The site on the Pyropia yezoensis small ribosomal subunit protein uS8c posed a mixed chemical problem. Positively charged arginines and lysines lay among exposed leucines and aromatic rings, so a binder had to meet both groups that favor water and groups that avoid it.

Target sequence: MVVNDTIADMLTRIRNANLARHQIVQVPATKMTCNMATVLKEEGFVQNFEQMGEGIETHLMISLKYNGKNRQPVITALKRISKPGLRVYANHKELPRVLGGLGIALISTSRGVMTDRQARHDGLGGEILCYIW

The starting binder was a 119-residue nanobody: QLQLVESGGGLVQPGGSLRLSCEASGFTVRDNDMYWYRQAPGKQRELVAFILDDGETGYADSVKGRFTISRDNAKNTVYLQMNSLRPEDTAIYYCVTLQSRGREVPLYWGKGTPVTVSS

Here is the predicted structure of the unmutated complex.
Amino acid sequence: MVVNDTIADMLTRIRNANLARHQIVQVPATKMTCNMATVLKEEGFVQNFEQMGEGIETHLMISLKYNGKNRQPVITALKRISKPGLRVYANHKELPRVLGGLGIALISTSRGVMTDRQARHDGLGGEILCYIW
Amino acid sequence: QLQLVESGGGLVQPGGSLRLSCEASGFTVRDNDMYWYRQAPGKQRELVAFILDDGETGYADSVKGRFTISRDNAKNTVYLQMNSLRPEDTAIYYCVTLQSRGREVPLYWGKGTPVTVSS
Repeated sequence: MVVNDTIADMLTRIRNANLARHQIVQVPATKMTCNMATVLKEEGFVQNFEQMGEGIETHLMISLKYNGKNRQPVITALKRISKPGLRVYANHKELPRVLGGLGIALISTSRGVMTDRQARHDGLGGEILCYIW
Repeated sequence: QLQLVESGGGLVQPGGSLRLSCEASGFTVRDNDMYWYRQAPGKQRELVAFILDDGETGYADSVKGRFTISRDNAKNTVYLQMNSLRPEDTAIYYCVTLQSRGREVPLYWGKGTPVTVSS
């Protein structure tokens, strides 16, 4: 299996798991997917995550959140922005605001992966990885 | 300037079929993720199907195998083919996309097209 865009793979796995109302989704663990999962947990989009396995079998077990008795996913949608072959960057003044702040953009900065709000606060720009809302 | 116009809804008997259309203007459907949502009476809006800019599609479990999303880039239109319709598919169906406007990234919703499945 060849995965040319591990971020897109992670987003697809989360999206499909939410559609199926699964409680847990597995994604390959990389520095980037771990960093992204950390921000998702901090922002309340996922309940928790744990890293499991060793070596090439290392993966994240991400606990998905659902609302109310209808069990609607807390993550409504995920959109991959910057891709291999078409990278998208913004300086701190141009960072996007997703749904007026109800969503987030994940920004890869010189100081790690963070939300658009945190990056703006820190005066950092970077690569726009994805939107989540 | 940006518009999403749904059509093709109506009244249909269980087991029947409908094809919904969403004609987009102000942006290119080829370059964007496109979504179909629905809202049944008294329920929250829920995602039904998506087609991403790279052509990847996905479906809610409740419609998988019965609904097919597709697009025609030349007509700038997204379709939802709905087969084997059931009363629980009764809802207003919305075409949705996310588009940047300056720094703001709002959702754009069509006005919706009603679908009623009843005998």

Residues are numbered sequentially along each chain, not by an antibody scheme. Each round made one swap in the template, the best design up to that point. All structures and binding effects were computed, and only experiments could confirm them.

## Round 1: L98V

With L98V in place, predicted binding was far weaker than for the template. Leu98, in the binder's CDR3 loop, had rested against the target's Tyr131 and Trp133. The variant could not be placed reliably, perhaps because valine, one carbon shorter, fell short of those rings. Leucine stayed.

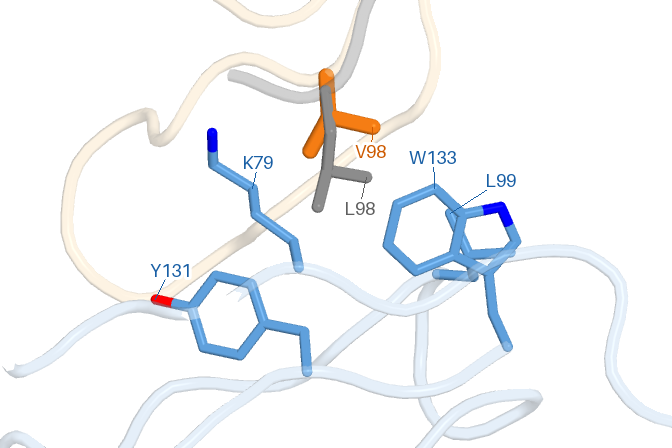
L98V, with the old side chain in gray, the new one in orange, and target residues Lys79, Leu99, Tyr131 and Trp133 in blue. The close-ups each come from a single predicted structure, whose polar contacts are dashed; the description keeps to bonds found in a majority of the models.

## Round 2: E104F

The E104F variant was predicted to bind much more loosely and was dropped. Glu104 in CDR3 had lain along the target's Arg97 and formed a salt bridge with it. Phenylalanine cannot pair with that charge as a carboxylate does, which may explain why no dependable complex emerged.

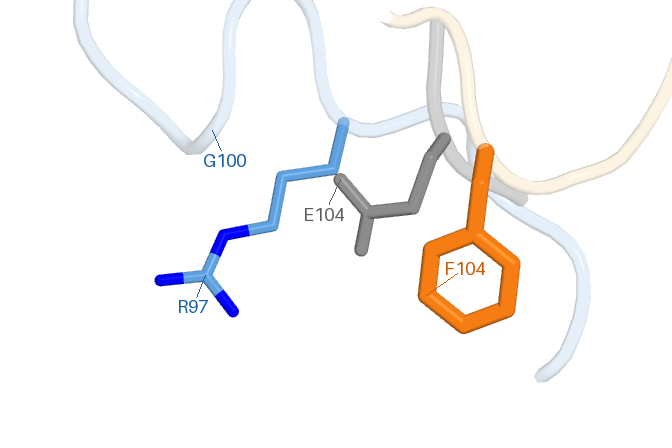
E104F beside target residues Arg97 and Gly100.

## Round 3: R103P

Owing to R103P, the modelled complex weakened greatly, and the swap was rejected. Arg103 in CDR3 had leaned on the target's Glu94 and made a backbone-to-backbone hydrogen bond with its Arg97. Proline lacks an amide hydrogen and restricts the main chain, so it plausibly disrupted this pairing, although the variant's placement was too uncertain to tell.

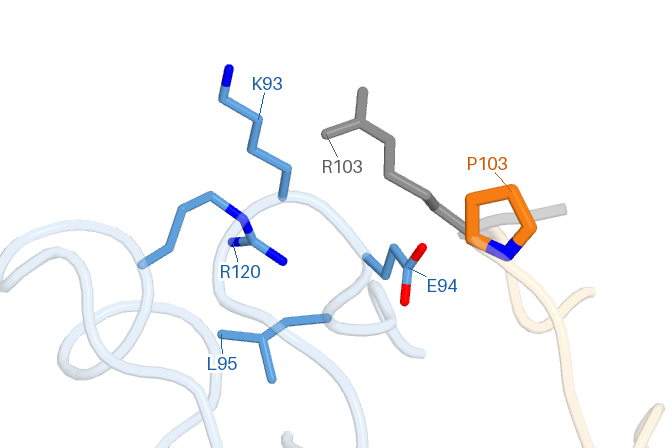
R103P with target residues Lys93, Glu94, Leu95 and Arg120.

## Round 4: L98F

With L98F in place, computed binding fell far below the template's. Phenylalanine kept the hydrophobic character of the binder's Leu98, yet gave no trustworthy arrangement against the target's Tyr131 and Trp133. Together with valine, this suggested that shape mattered here, and leucine remained.

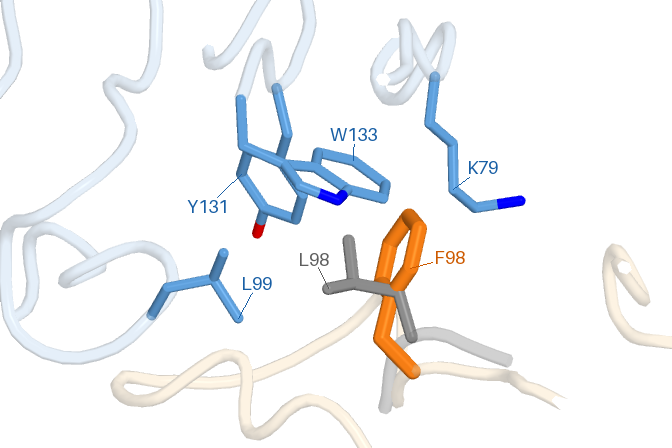
L98F among target residues Lys79, Leu99, Tyr131 and Trp133.

## Round 5: L52V

The L52V variant was expected to bind far more loosely and was set aside. Leu52 in CDR2 had only grazed the target's Arg15, yet shortening it left no convincing bound structure. So faint a contact did not explain so large a loss.

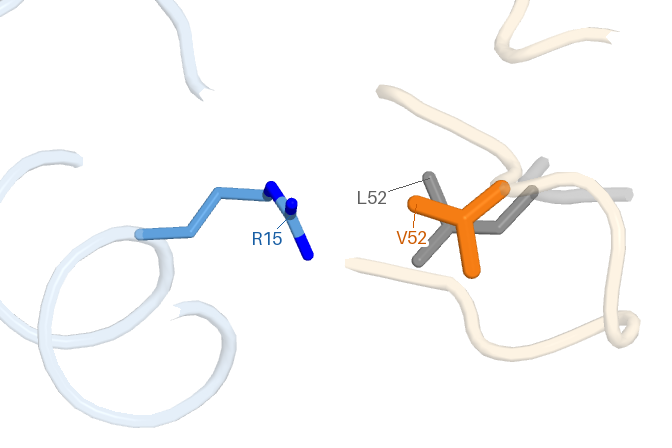
L52V near the target's Arg15.

## Round 6: N32H

After N32H, the predicted complex held about as well as before. Neither asparagine nor histidine at this CDR1 position made a lasting contact with the target, so there was probably little to gain or lose. The template kept Asn32.

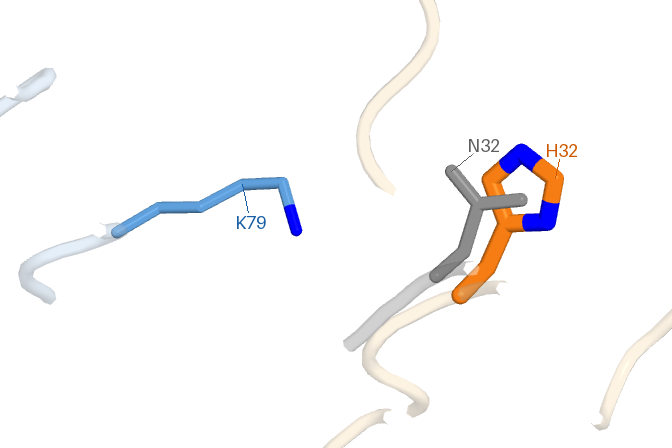
N32H shown with the target's Lys79.

## Round 7: D53I

With D53I in place, modelled binding was far weaker, so aspartate was retained. Asp53 in CDR2 had formed a salt bridge with the target's Lys83. The variant found no reliable orientation, plausibly because isoleucine offered only hydrocarbon to a positively charged patch.

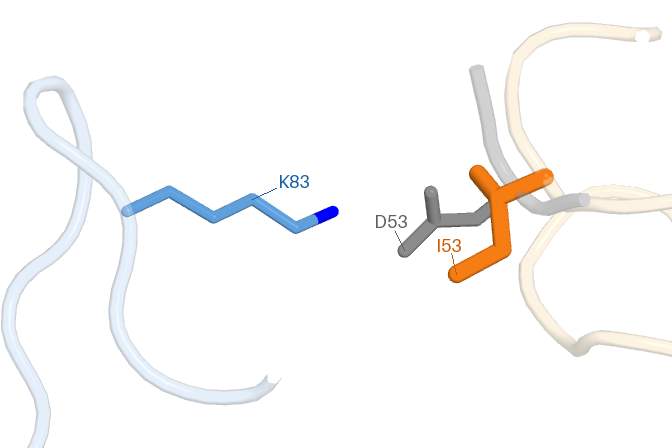
D53I beside the target's Lys83.

## Round 8: D33W

The D33W variant was predicted to be a much looser binder and was discarded. Asp33 in CDR1 had paired with the charge of the target's Lys79. Tryptophan removed the acid and added a bulky ring, and either change could account for the lack of a credible complex.

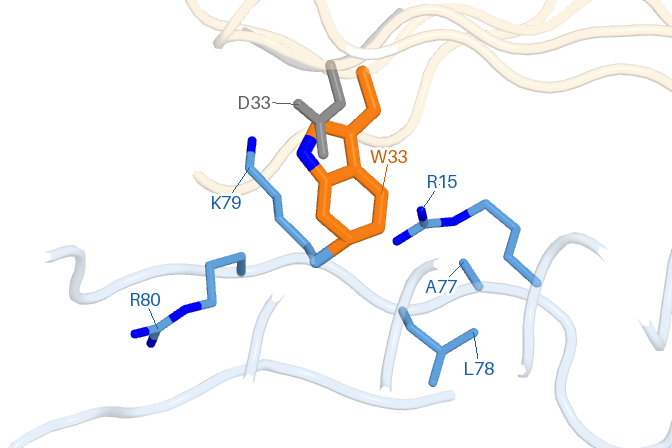
D33W with target residues Arg15, Ala77, Leu78, Lys79 and Arg80.

## Round 9: F50H

Owing to F50H, the modelled complex strengthened, and this variant became the template. Phe50 in CDR2 had pressed against the target's Arg15 and Leu19, whereas His50 here kept only the Arg15 contact. A smaller, more polar ring may have been a better neighbor for the charged arginine while still offering a flat face.

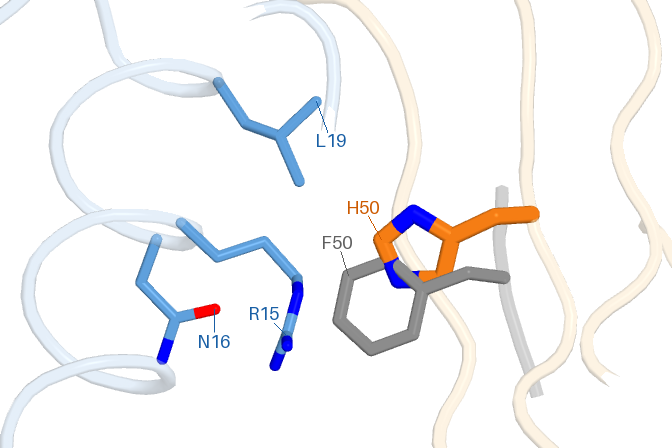
F50H with target residues Arg15, Asn16 and Leu19.

## Round 10: L52V

With L52V in place on the new template, predicted binding was again far weaker. The binder's Leu52 now sat more fully against the target's Arg15, and valine once more left the complex ill defined. Leucine, whose longer reach may have mattered in both settings, stayed.

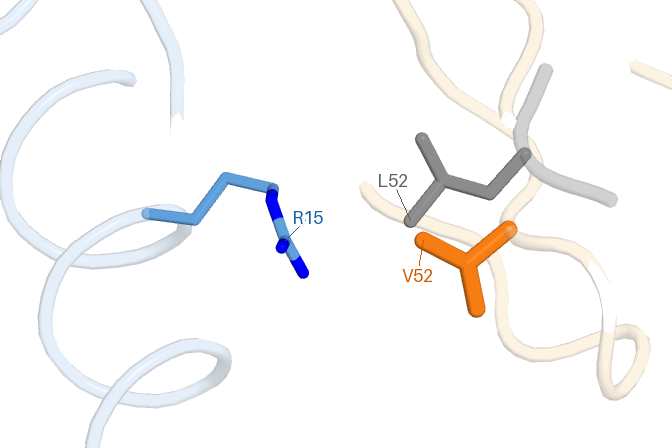
L52V alongside the target's Arg15.

## Round 11: R103F

The R103F variant was computed to bind on par with the template, which kept arginine. Phenylalanine gave up a hydrogen bond to the backbone of the target's Lys93 but preserved the contact with its Glu94 and the main-chain bond to its Arg97. A positive charge therefore seemed dispensable at this binder position.

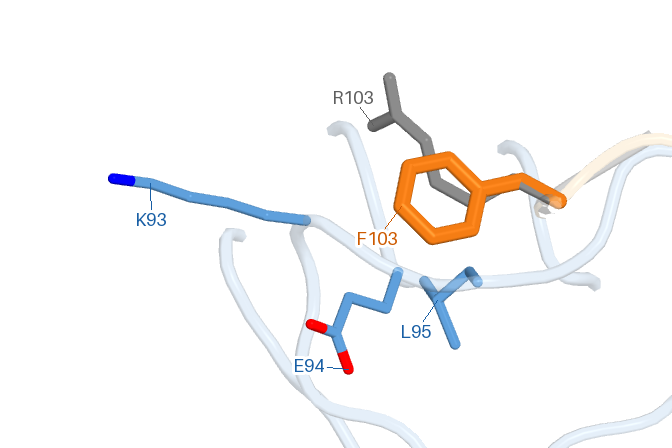
R103F with target residues Lys93, Glu94 and Leu95.

## Round 12: L98K

Owing to L98K, the predicted complex weakened sharply, and leucine was kept. No secure binding geometry was found. Lysine brought a charge to where the binder's Leu98 had met the target's Tyr131 and Trp133, and stripping water from that charge was probably costly.

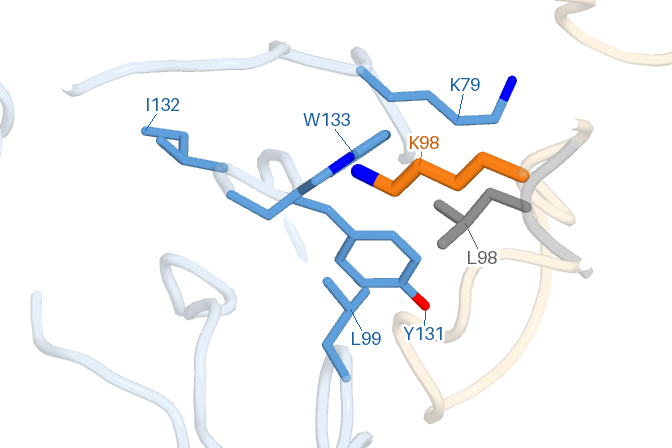
L98K laid onto the earlier design's pose, with target residues Lys79, Leu99, Tyr131, Ile132 and Trp133.

## Round 13: Y59W

With Y59W in place, predicted binding was about the same, and the template was unchanged. Tyr59 in CDR2 had merely brushed the target's Leu19, and tryptophan did likewise. The larger ring apparently found nothing more to cover.

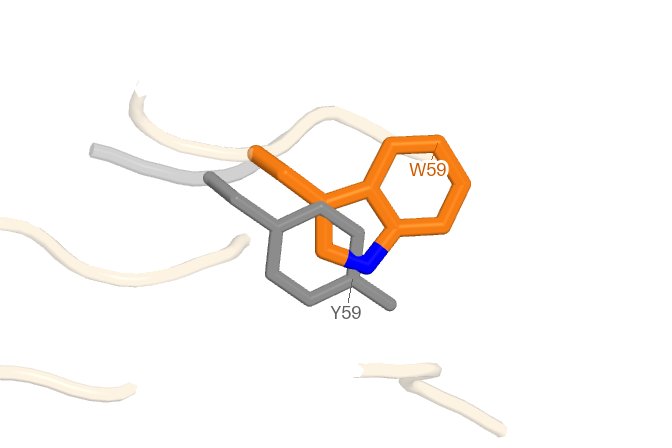
Y59W, with no target residue close enough to be drawn.

## Round 14: L98W

The L98W variant was expected to bind far more loosely and was not adopted. Where the binder's Leu98 had fitted against the target's Tyr131 and Trp133, tryptophan yielded no believable fit. Smaller, larger and charged replacements had all fared badly, suggesting a space closely matched to leucine.

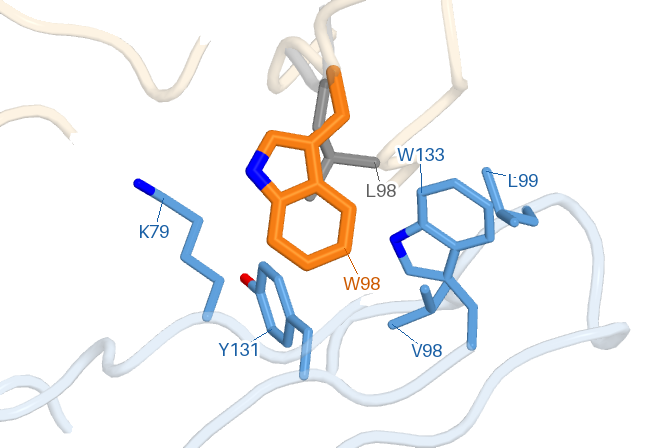
L98W among target residues Lys79, Val98, Leu99, Tyr131 and Trp133.

## Round 15: Y59E

Owing to Y59E, the computed complex strengthened, and the swap joined F50H in the template. The binder's Glu59 only skimmed the target's Leu19, as tyrosine and tryptophan had, so direct contacts did not explain the gain. Longer-range attraction to the positively charged site was one possibility, since neither ring carried a charge.

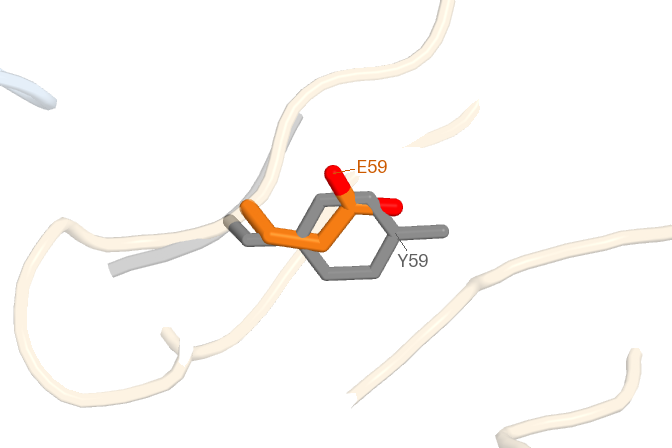
Y59E, with no target residue near enough to appear.

## Round 16: P106L

With P106L in place, predicted binding was stronger than for the template, and the swap was carried forward. Both residues at this CDR3 position made only glancing contact with the target's Leu99, while the binder's Leu98 lost its contact with the target's Tyr131. These contacts left the gain unexplained, though removing proline's constraint may have let the loop settle more favorably.

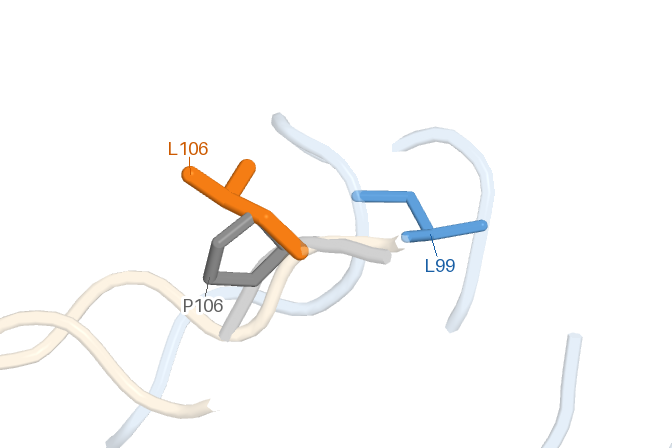
P106L near the target's Leu99.

## Round 17: R103G

The R103G variant was predicted to bind more loosely, so arginine remained. Glycine kept the backbone bond to the target's Arg97 but lost the contact with its Glu94, and the binder's Leu98 regained the target's Tyr131. Read with proline and phenylalanine, this suggested that the position needed both a backbone free to pair and a substantial side chain.

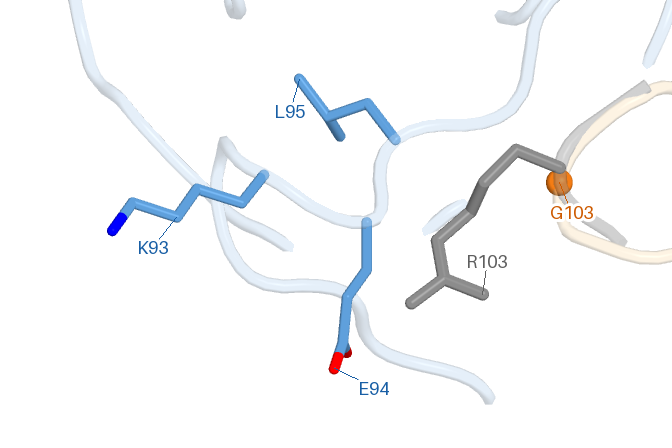
R103G with target residues Lys93, Glu94 and Leu95.

## The resulting design

The best design combined F50H, Y59E and P106L. It was predicted to bind far better than the start, and its interface was modelled with confidence.

Final sequence: QLQLVESGGGLVQPGGSLRLSCEASGFTVRDNDMYWYRQAPGKQRELVAHILDDGETGEADSVKGRFTISRDNAKNTVYLQMNSLRPEDTAIYYCVTLQSRGREVLLYWGKGTPVTVSS

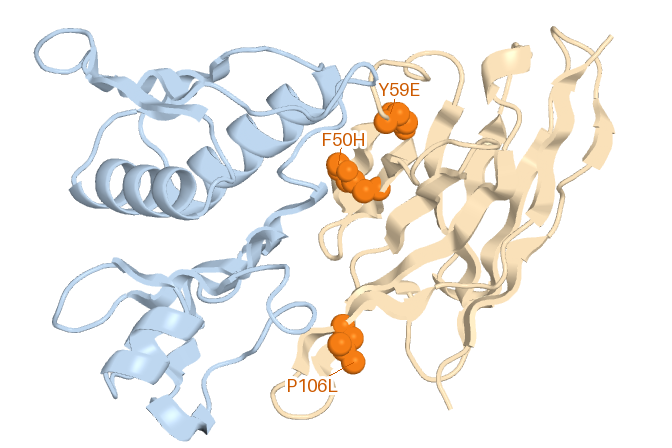
The final complex, with the target in pale blue, the binder in pale orange, and the side chains changed by F50H, Y59E and P106L as orange spheres.

The predictions favored acidic binder residues facing the target's positive charges. In the final model, the binder's Asp33 and Asp53 both paired with the target's Lys79, the latter having shifted from Lys83, and the binder's Glu104 paired with the target's Arg97. The binder's Glu46 and Glu56, never varied, bridged to the target's Arg21 and Arg15, respectively. Against that same Arg15, histidine was preferred at binder position 50 and leucine at 52.

In CDR3, the predictions favored Leu98 against the target's Trp133, and a sizable side chain at 103, charged or aromatic, against the target's Glu94. The binder's backbone at 103 and 105 bonded to the target loop bearing Arg97 and Leu99, while its Val105 and Leu107 added hydrophobic contact. At the fringe of the interface, glutamate was favored at binder position 59 and leucine at 106.

The changes to avoid in the binder, by these predictions, were hydrophobic replacements for the acids at 33, 53 and 104, a shorter side chain at 52, a smaller, bulkier or charged one at 98, and proline or glycine at 103.